Engineer: The target is a calcium-binding protein from a Chloroflexaceae bacterium.

Target sequence: MSEGGSRLYGGAGDDSFFLGTGDRIVGGAGDDLIFAGVGGDNVITGGSGADEFWIANAETPLQPNTITDFTVGEDVIGIGIVGTSFGDLALSEADGTTAIALGGNTLALLLGVPVSSLSATNFVFA

Starting minibinder: MPSSAARRRPRAFASANSSSFQNFLKQFRKILKKKQKKAGGKSARIRKLAQKIEKLIEELENGDLSPKDVKELMRELMKAMVEFQEEVRKA

The two are predicted to dock like this:
């Protein structure tokens, strides 16, 4: 039985978070930078500010990450997988939630974000 | 690289030695080792990028870094990892 996630709270200020598997975080106020680890299954609330959610880092996560409060036009999704651009992503929607996938692997779920609200401008690629 | 060691750090910022942070950096070291071995030193560009990545990881692990410095170094690391993997794919 491996230990699972931690609960992390950022508070005010621009913070950086490094997530493993099954972590629960609240970034709080400020422009936060969040890196999700290969295990995935993290539940991420960015809070206020222009947050960056790096949901795939060198390798796609084993389980999707969940972002609870992505703000279109303010927050961005970071993807650091070799040879990847926006056109490689598969975006789909179910029950008001966008799923972001790459190569058949779901990277993240954006709760409450309609797929029609997203474009290349919401993403940064390493 | 300028030092800002006197600054107070946010509570949520994990130290360079936190288990999640170390596991995150270990992922990059594992990929680096695997790809370097496969490339066999065929390109000076690949060797230079690998050295840059190793230095960035060491600085993140051992530096007394401000939150801003951590953000900048992580962005550099991500860019260097993608460039490295692309050069290996070309080789």
């Amino acid at each position: 039985m491996s230990e699972g996630g931690s609960r992390l709270y950022g508070g005010a200020g621009d913070d950086s978070f490094f997530l493993g598997t099954g972590d629960r975080i609240v970034g709080g106020a400020g422009d936060d930078l969040i890196f999700a680890g290969v295990g995935g299954d993290n539940v991420i609330t960015g809070g206020s500010g222009a947050d960056e959610f790096w949901i795939a880092n060198a390798e796609t996560p084993l389980q999707p990450n969940t972002i609870t409060d992505f703000t279109v036009g303010e927050d961005v999704i970071g993807i650091g997988i070799v040879g990847t651009s926006f056109g490689d992503l598969a975006l789909s929607e179910a029950d008001g939630t966008t799923a972001i996938a790459l190569g058949g692997n779901t990277l993240a779920l954006l709760l409450g974000v309609p797929v029609s609200s997203l474009s290349a401008t919401n993403f940064v690629f390493a | 690289m300028p030092s800002s060691a006197a600054r107070r750090r946010p509570r949520a910022f994990a130290s360079a030695n936190s288990s999640s942070f170390q596991n995150f950096l270990k992922q990059f070291r594992k990929i680096l080792k695997k790809k370097q071995k496969k490339a066999g030193g065929k390109s000076a560009r690949i060797r230079k990028l690998a050295q840059k990545i190793e230095k960035l990881i060491e600085e993140l692990e051992n530096g007394d870094l401000s939150p801003k410095d951590v953000k900048e170094l992580m962005r550099e690391l991500m860019k260097a990892m993608v460039e490295f993997q692309e050069e290996v794919r070309k080789a």

All structures and binding effects here are predictions from evaluating modelled interfaces, not measurements.

The first step is P10H, in a binder loop. What does it do?

Analyst: Predicted binding is about the same. Binder P10 rests against target D15, whereas histidine finds no lasting partner, so that contact seems dispensable. The starting design is kept.

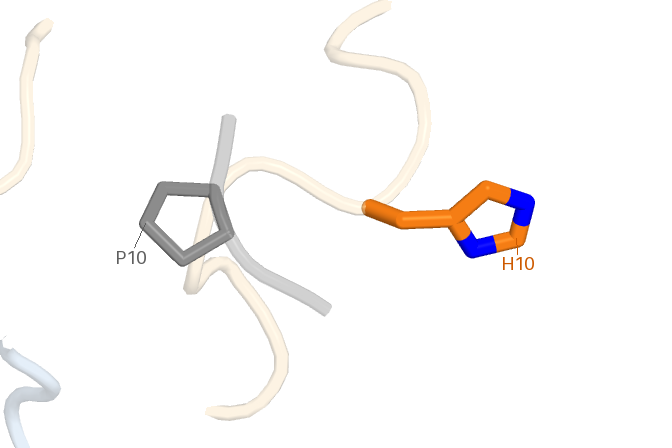
P10H, with the old binder laid onto the new pose, the old side chain gray and the new one orange; target residues, blue in close-ups, are too distant to draw here. Only one of the repeated predictions is pictured each time, with dashes for its possible hydrogen bonds; the discussion ignores those that don't recur across predictions.

Engineer: What about R11K in the loop, Q27E in helix 1 and L56I in helix 2 together?

Analyst: Predicted binding is weaker, and no reliable bound arrangement emerges. Before the change, binder R11 hydrogen-bonds to the backbone of target Y9, binder Q27 to the backbones of target V38 and N57, and binder L56 has no regular partner. Disturbing those bonds may matter, but the mutations cannot be judged separately. The set is dropped.

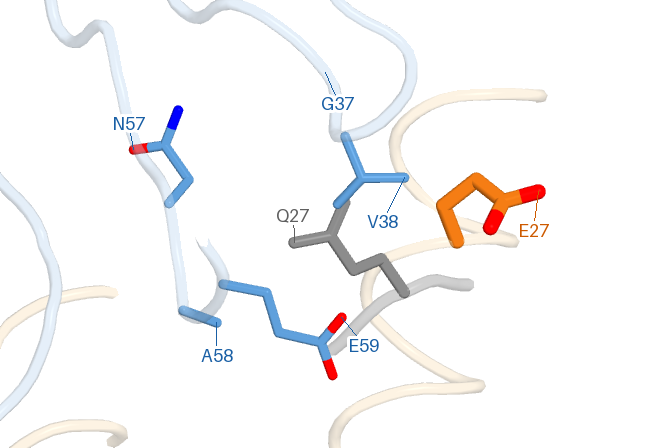
Q27E beside target G37, V38, N57, A58 and E59.

Engineer: How does F28M, in helix 1, fare?

Analyst: It is predicted to be helpful, and gives the best design so far. Methionine lies against target N57 and A58, just as phenylalanine does. Elsewhere, binder E86 gains contact with target V82, while binder M78 loses target G80. A flexible chain may fit this loop better than a rigid ring, though the contacts do not clearly explain the gain.

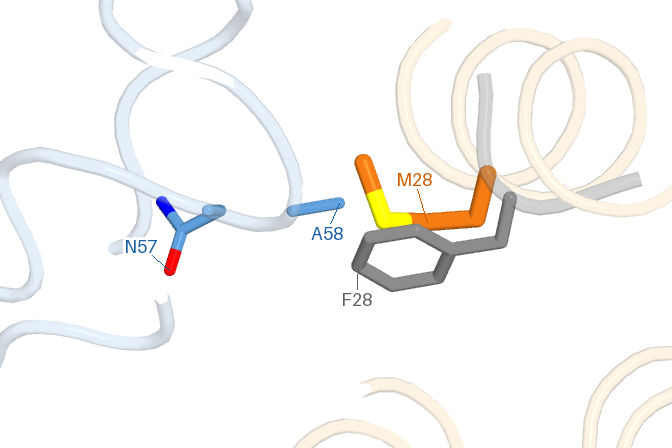
F28M with target N57 and A58.

Engineer: On that design, what follows from A12Y in the loop with M78L and Q85M in helix 3?

Analyst: The predicted effect is strongly negative, and the binder's placement becomes uncertain. Beforehand, binder A12 grazes target S16, binder M78 meets target F35 and N57, and binder Q85 meets target V82. A bulky tyrosine or branched leucine could spoil the fit, but no single cause is isolated. None is kept.

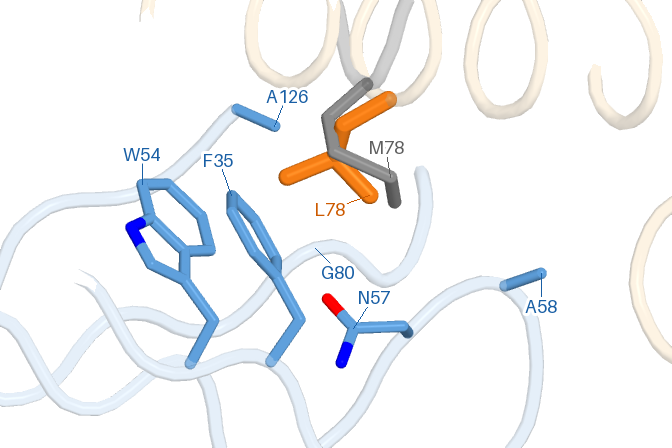
M78L among target F35, W54, N57, A58, G80 and A126.

Engineer: And S20W, in helix 1?

Analyst: Predicted binding is much weaker. The binder's serine only brushes target F18, while tryptophan contacts target V124 in a different binding arrangement. The large ring probably cannot be accommodated in the original one, and serine stays.

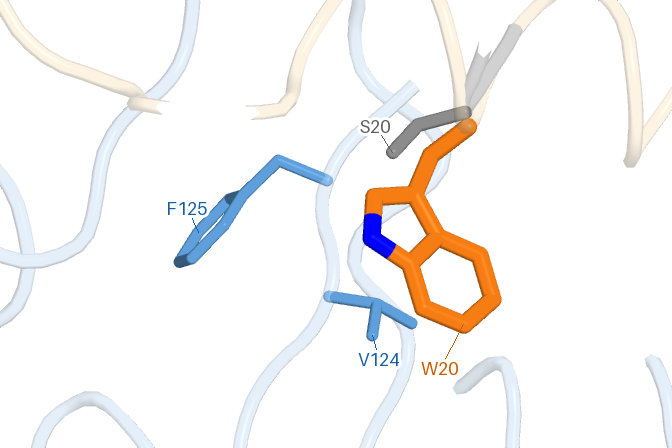
S20W with target V124 and F125, the old binder laid onto the new pose.

Engineer: The next step combines Q27E in helix 1 with P67E and K71R in helix 3. What happens?

Analyst: Predicted binding is stronger, and all three are carried forward. Binder R71 keeps lysine's contact with target L33 and adds hydrogen bonds to the backbones of target D15 and D31, a task suited to arginine's broad donor group. Where proline only skims the surface, binder E67 hydrogen-bonds to the side chain and backbone of target S16, although it sits near the like charge of target D15. Binder E27 gives up glutamine's hold on target V38. The new bonds plausibly outweigh these costs, but the credit belongs to the group.

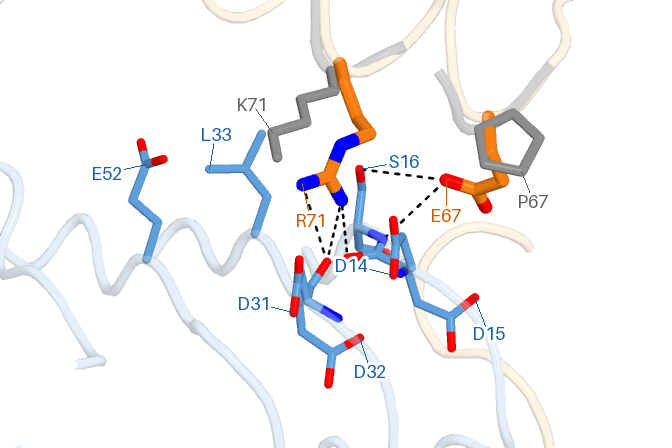
K71R and P67E with target D14, D15, S16, D31, D32, L33 and E52.

Engineer: What about A14Y in the loop, I31R in helix 1 and M74V in helix 3?

Analyst: Together they are predicted to be very harmful, leaving no dependable model of the complex. In the best design so far, binder A14 touches target F17, binder I31 lies against target A58 and E59, and binder M74 against target F18 and F35. Valine may be too short to reach those rings, though either larger replacement could also interfere. The set is discarded.

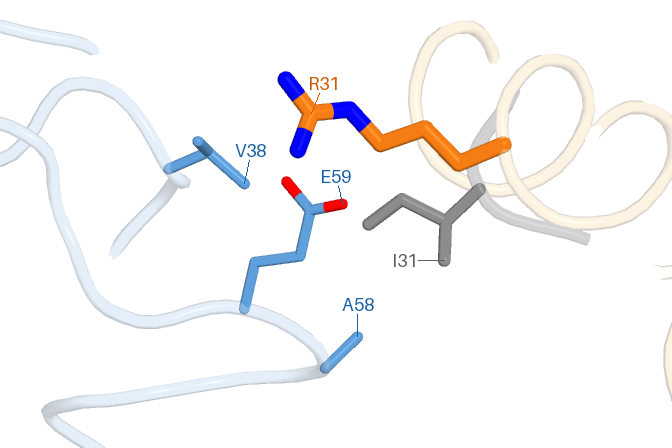
I31R near target V38, A58 and E59, the variant laid onto the earlier design's pose.

Engineer: What does shortening the helix 3 glutamate with E67D do?

Analyst: The predicted effect is neutral. Aspartate remains near the negative charge of target D15 and loses the hydrogen bonds to target S16, which suggests those bonds contribute little. The binder keeps E67.

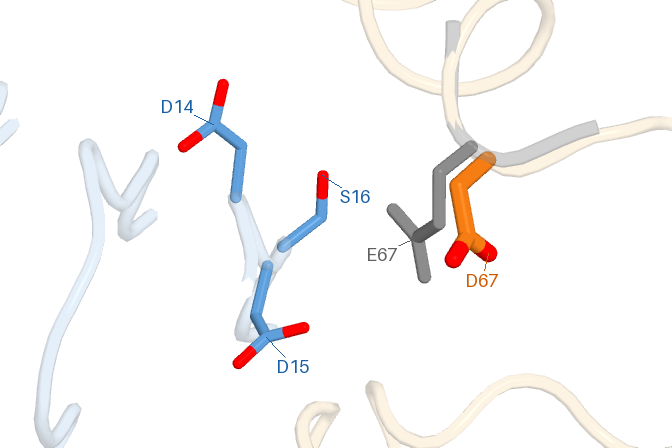
E67D with target D14, D15 and S16.

Engineer: And A12V, back in the loop?

Analyst: It is predicted to be harmless, without improving matters. Alanine lightly brushes target Y9 and G10, and valine makes no persistent contact. Binder S20 and Q85 gain hydrogen bonds to the backbones of target F18 and A58, respectively, while binder M28 loses target N57 and binder E67 is no longer close to target D15. These shifts bring no net benefit, so alanine stays.

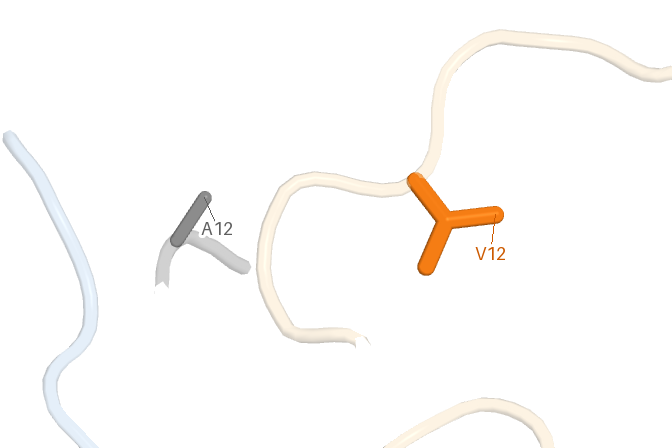
A12V, the old binder laid onto the new pose, with no target residue near enough to draw.

Engineer: How about R71Y, in helix 3?

Analyst: Predicted binding is far weaker. Tyrosine still touches target L33, but the bonds to the backbones of target D15 and D31 disappear. The binder shifts, and its E86 leaves target V82. This single mutation suggests that nonpolar contact is not enough here, and that arginine's reach and hydrogen bonding help hold the helix in place. R71 is retained.

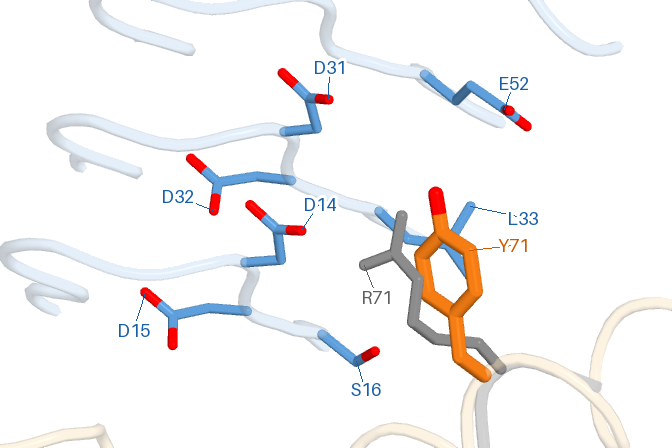
R71Y among target D14, D15, S16, D31, D32, L33 and E52.

Engineer: What happens with F24L, in helix 1?

Analyst: The predicted effect is sharply negative. Binder F24 nestles among target F18, F35, A36, G37 and N57, and with leucine there is no trustworthy placement of the binder. Leucine is hydrophobic too, so the site probably depends on the size and flat shape of the ring. Phenylalanine stays.

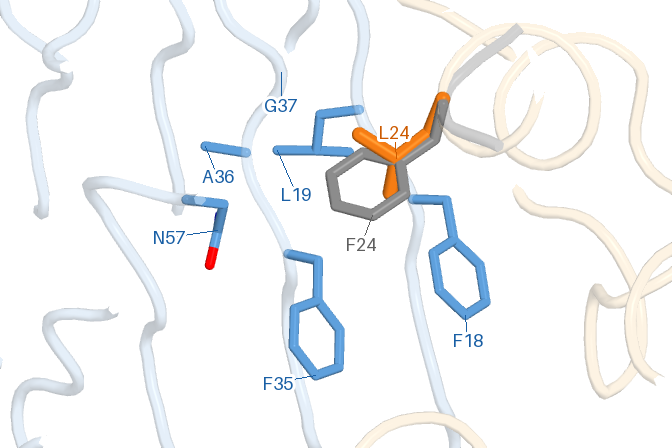
F24L with target F18, L19, F35, A36, G37 and N57, the variant laid onto the earlier design's pose.

Engineer: Staying in helix 1, what does S20N do?

Analyst: Predicted binding is stronger, making this the best design so far. Where serine has only a glancing contact, binder N20 rests against target F18 and hydrogen-bonds to its backbone and to target D23. In the loop, binder R11 gains a bond to the backbone of target D14 and a salt bridge with target D15, and binder F13 meets target F18. A compact amide seems to offer useful polar reach without tryptophan's bulk. The F18 backbone bond also appears with A12V, to no net gain, so it may not be the whole explanation.

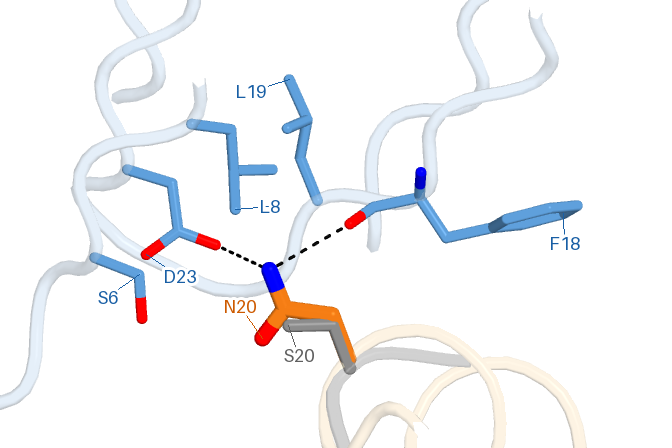
S20N with target S6, L8, F18, L19 and D23.

Engineer: From there, what about F24I in helix 1 with R71K and R89V in helix 3?

Analyst: That combination is predicted to be very harmful, and the binder docks differently. Binder I24 touches target F35, W54 and A126, having left F18. Binder K71 merely grazes target A58, without arginine's backbone bonds, and binder V89 loses the contact with target V82. This agrees with the earlier single mutations at binder positions 24 and 71, but the blame cannot be divided. None is adopted.

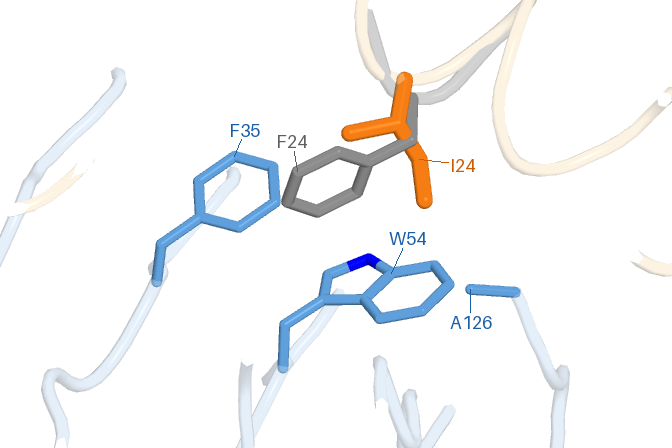
F24I with target F35, W54 and A126, the old binder laid onto the new pose.

Engineer: And S15Q in the loop, together with V70S and M81L in helix 3?

Analyst: Predicted binding is much weaker, with no convincing bound structure. Binder S15 and M81 start with only faint contacts, to target S16 and A58 respectively, while binder V70 sits against target F18. Putting a small polar serine beside that ring is a plausible cause, but it is not tested alone. The best design so far stands.

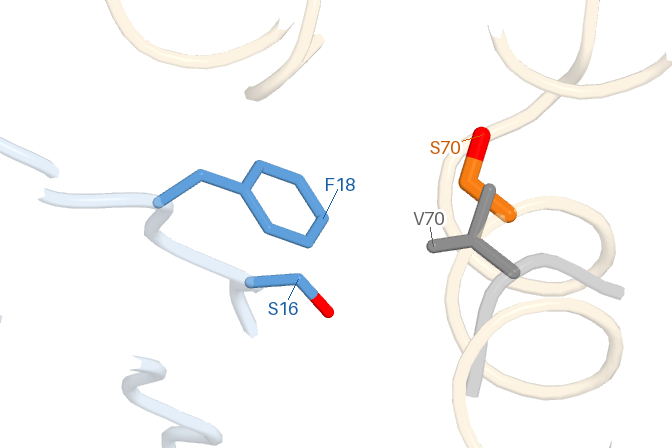
V70S beside target S16 and F18.

Engineer: What comes of F21I and F24H in helix 1, plus Q85R in helix 3?

Analyst: The predicted effect is strongly negative, and the binder shifts. Its I21 still touches target F18. Binder H24 keeps target F18, F35 and A36, and forms hydrogen bonds to target N57 and the backbones of L19 and F35. Binder R85 trades target A58 and V82 for T84, F125 and A126. Helix 1 picks up other contacts, but binder R11 loses target D14 and D15, and binder F13 loses target F18. The new bonds apparently do not make up for the disturbed fit, whichever mutation causes it. All three are dropped.

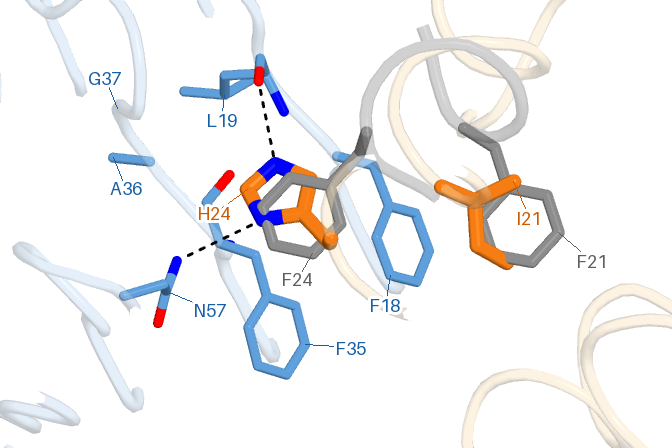
F24H and F21I with target F18, L19, F35, A36, G37 and N57.

Engineer: What about S4A, in the loop near the binder's N-terminus?

Analyst: Predicted binding is essentially unchanged. Neither side chain engages the target consistently, which probably explains the indifference. Serine stays.

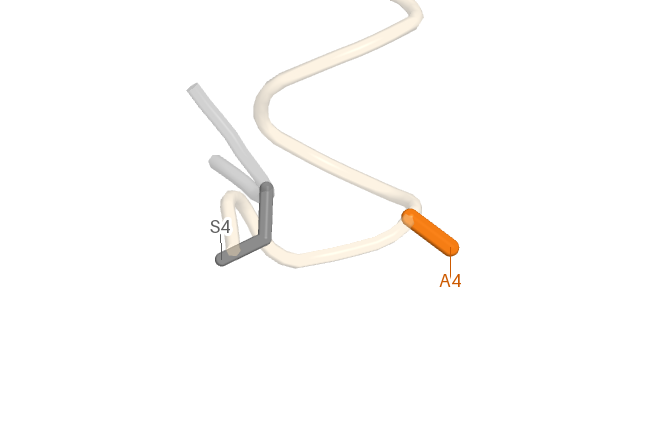
S4A, the old binder laid onto the new pose, with no target residue close enough to show.

Engineer: Which design comes out best overall?

Analyst: The one carrying S20N, Q27E, F28M, P67E and K71R. Its predicted binding is much stronger than the starting design's, and its interface is modelled with confidence.

Final sequence: MPSSAARRRPRAFASANSSNFQNFLKEMRKILKKKQKKAGGKSARIRKLAQKIEKLIEELENGDLSEKDVRELMRELMKAMVEFQEEVRKA

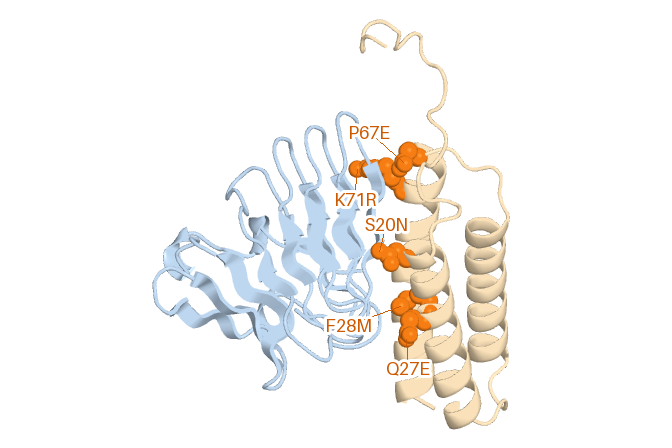
The whole final complex, with the target pale blue, the binder pale orange and the side chains that differ from the start as orange spheres.

Engineer: What does this target want from a binder?

Analyst: The predictions favor a hydrophobic cover over target F18 and F35, centred on binder F24 and supported by F13, F21, V70 and M74. Beside it, they prefer methionine to phenylalanine at binder position 28, against target N57 and A58. Binder I31, M78, V82, Q85, E86 and R89 extend the interface over the target's loops, though their individual needs are not established.

They also favor well-placed hydrogen-bond donors: asparagine at binder position 20, reaching target D23 and the F18 backbone, and arginine at binder position 71, reaching the backbones of target D15 and D31. Binder R11 and R75 add salt bridges to target D15 and E52, respectively. Binder positions 4, 10, 12 and 67 tolerate the single mutations tried.

The predictions argue against leucine at binder position 24, tryptophan at 20 and tyrosine at 71. Less certainly, because the evidence comes from combined mutations, they discourage isoleucine or histidine at 24 and smaller side chains at 70 and 74.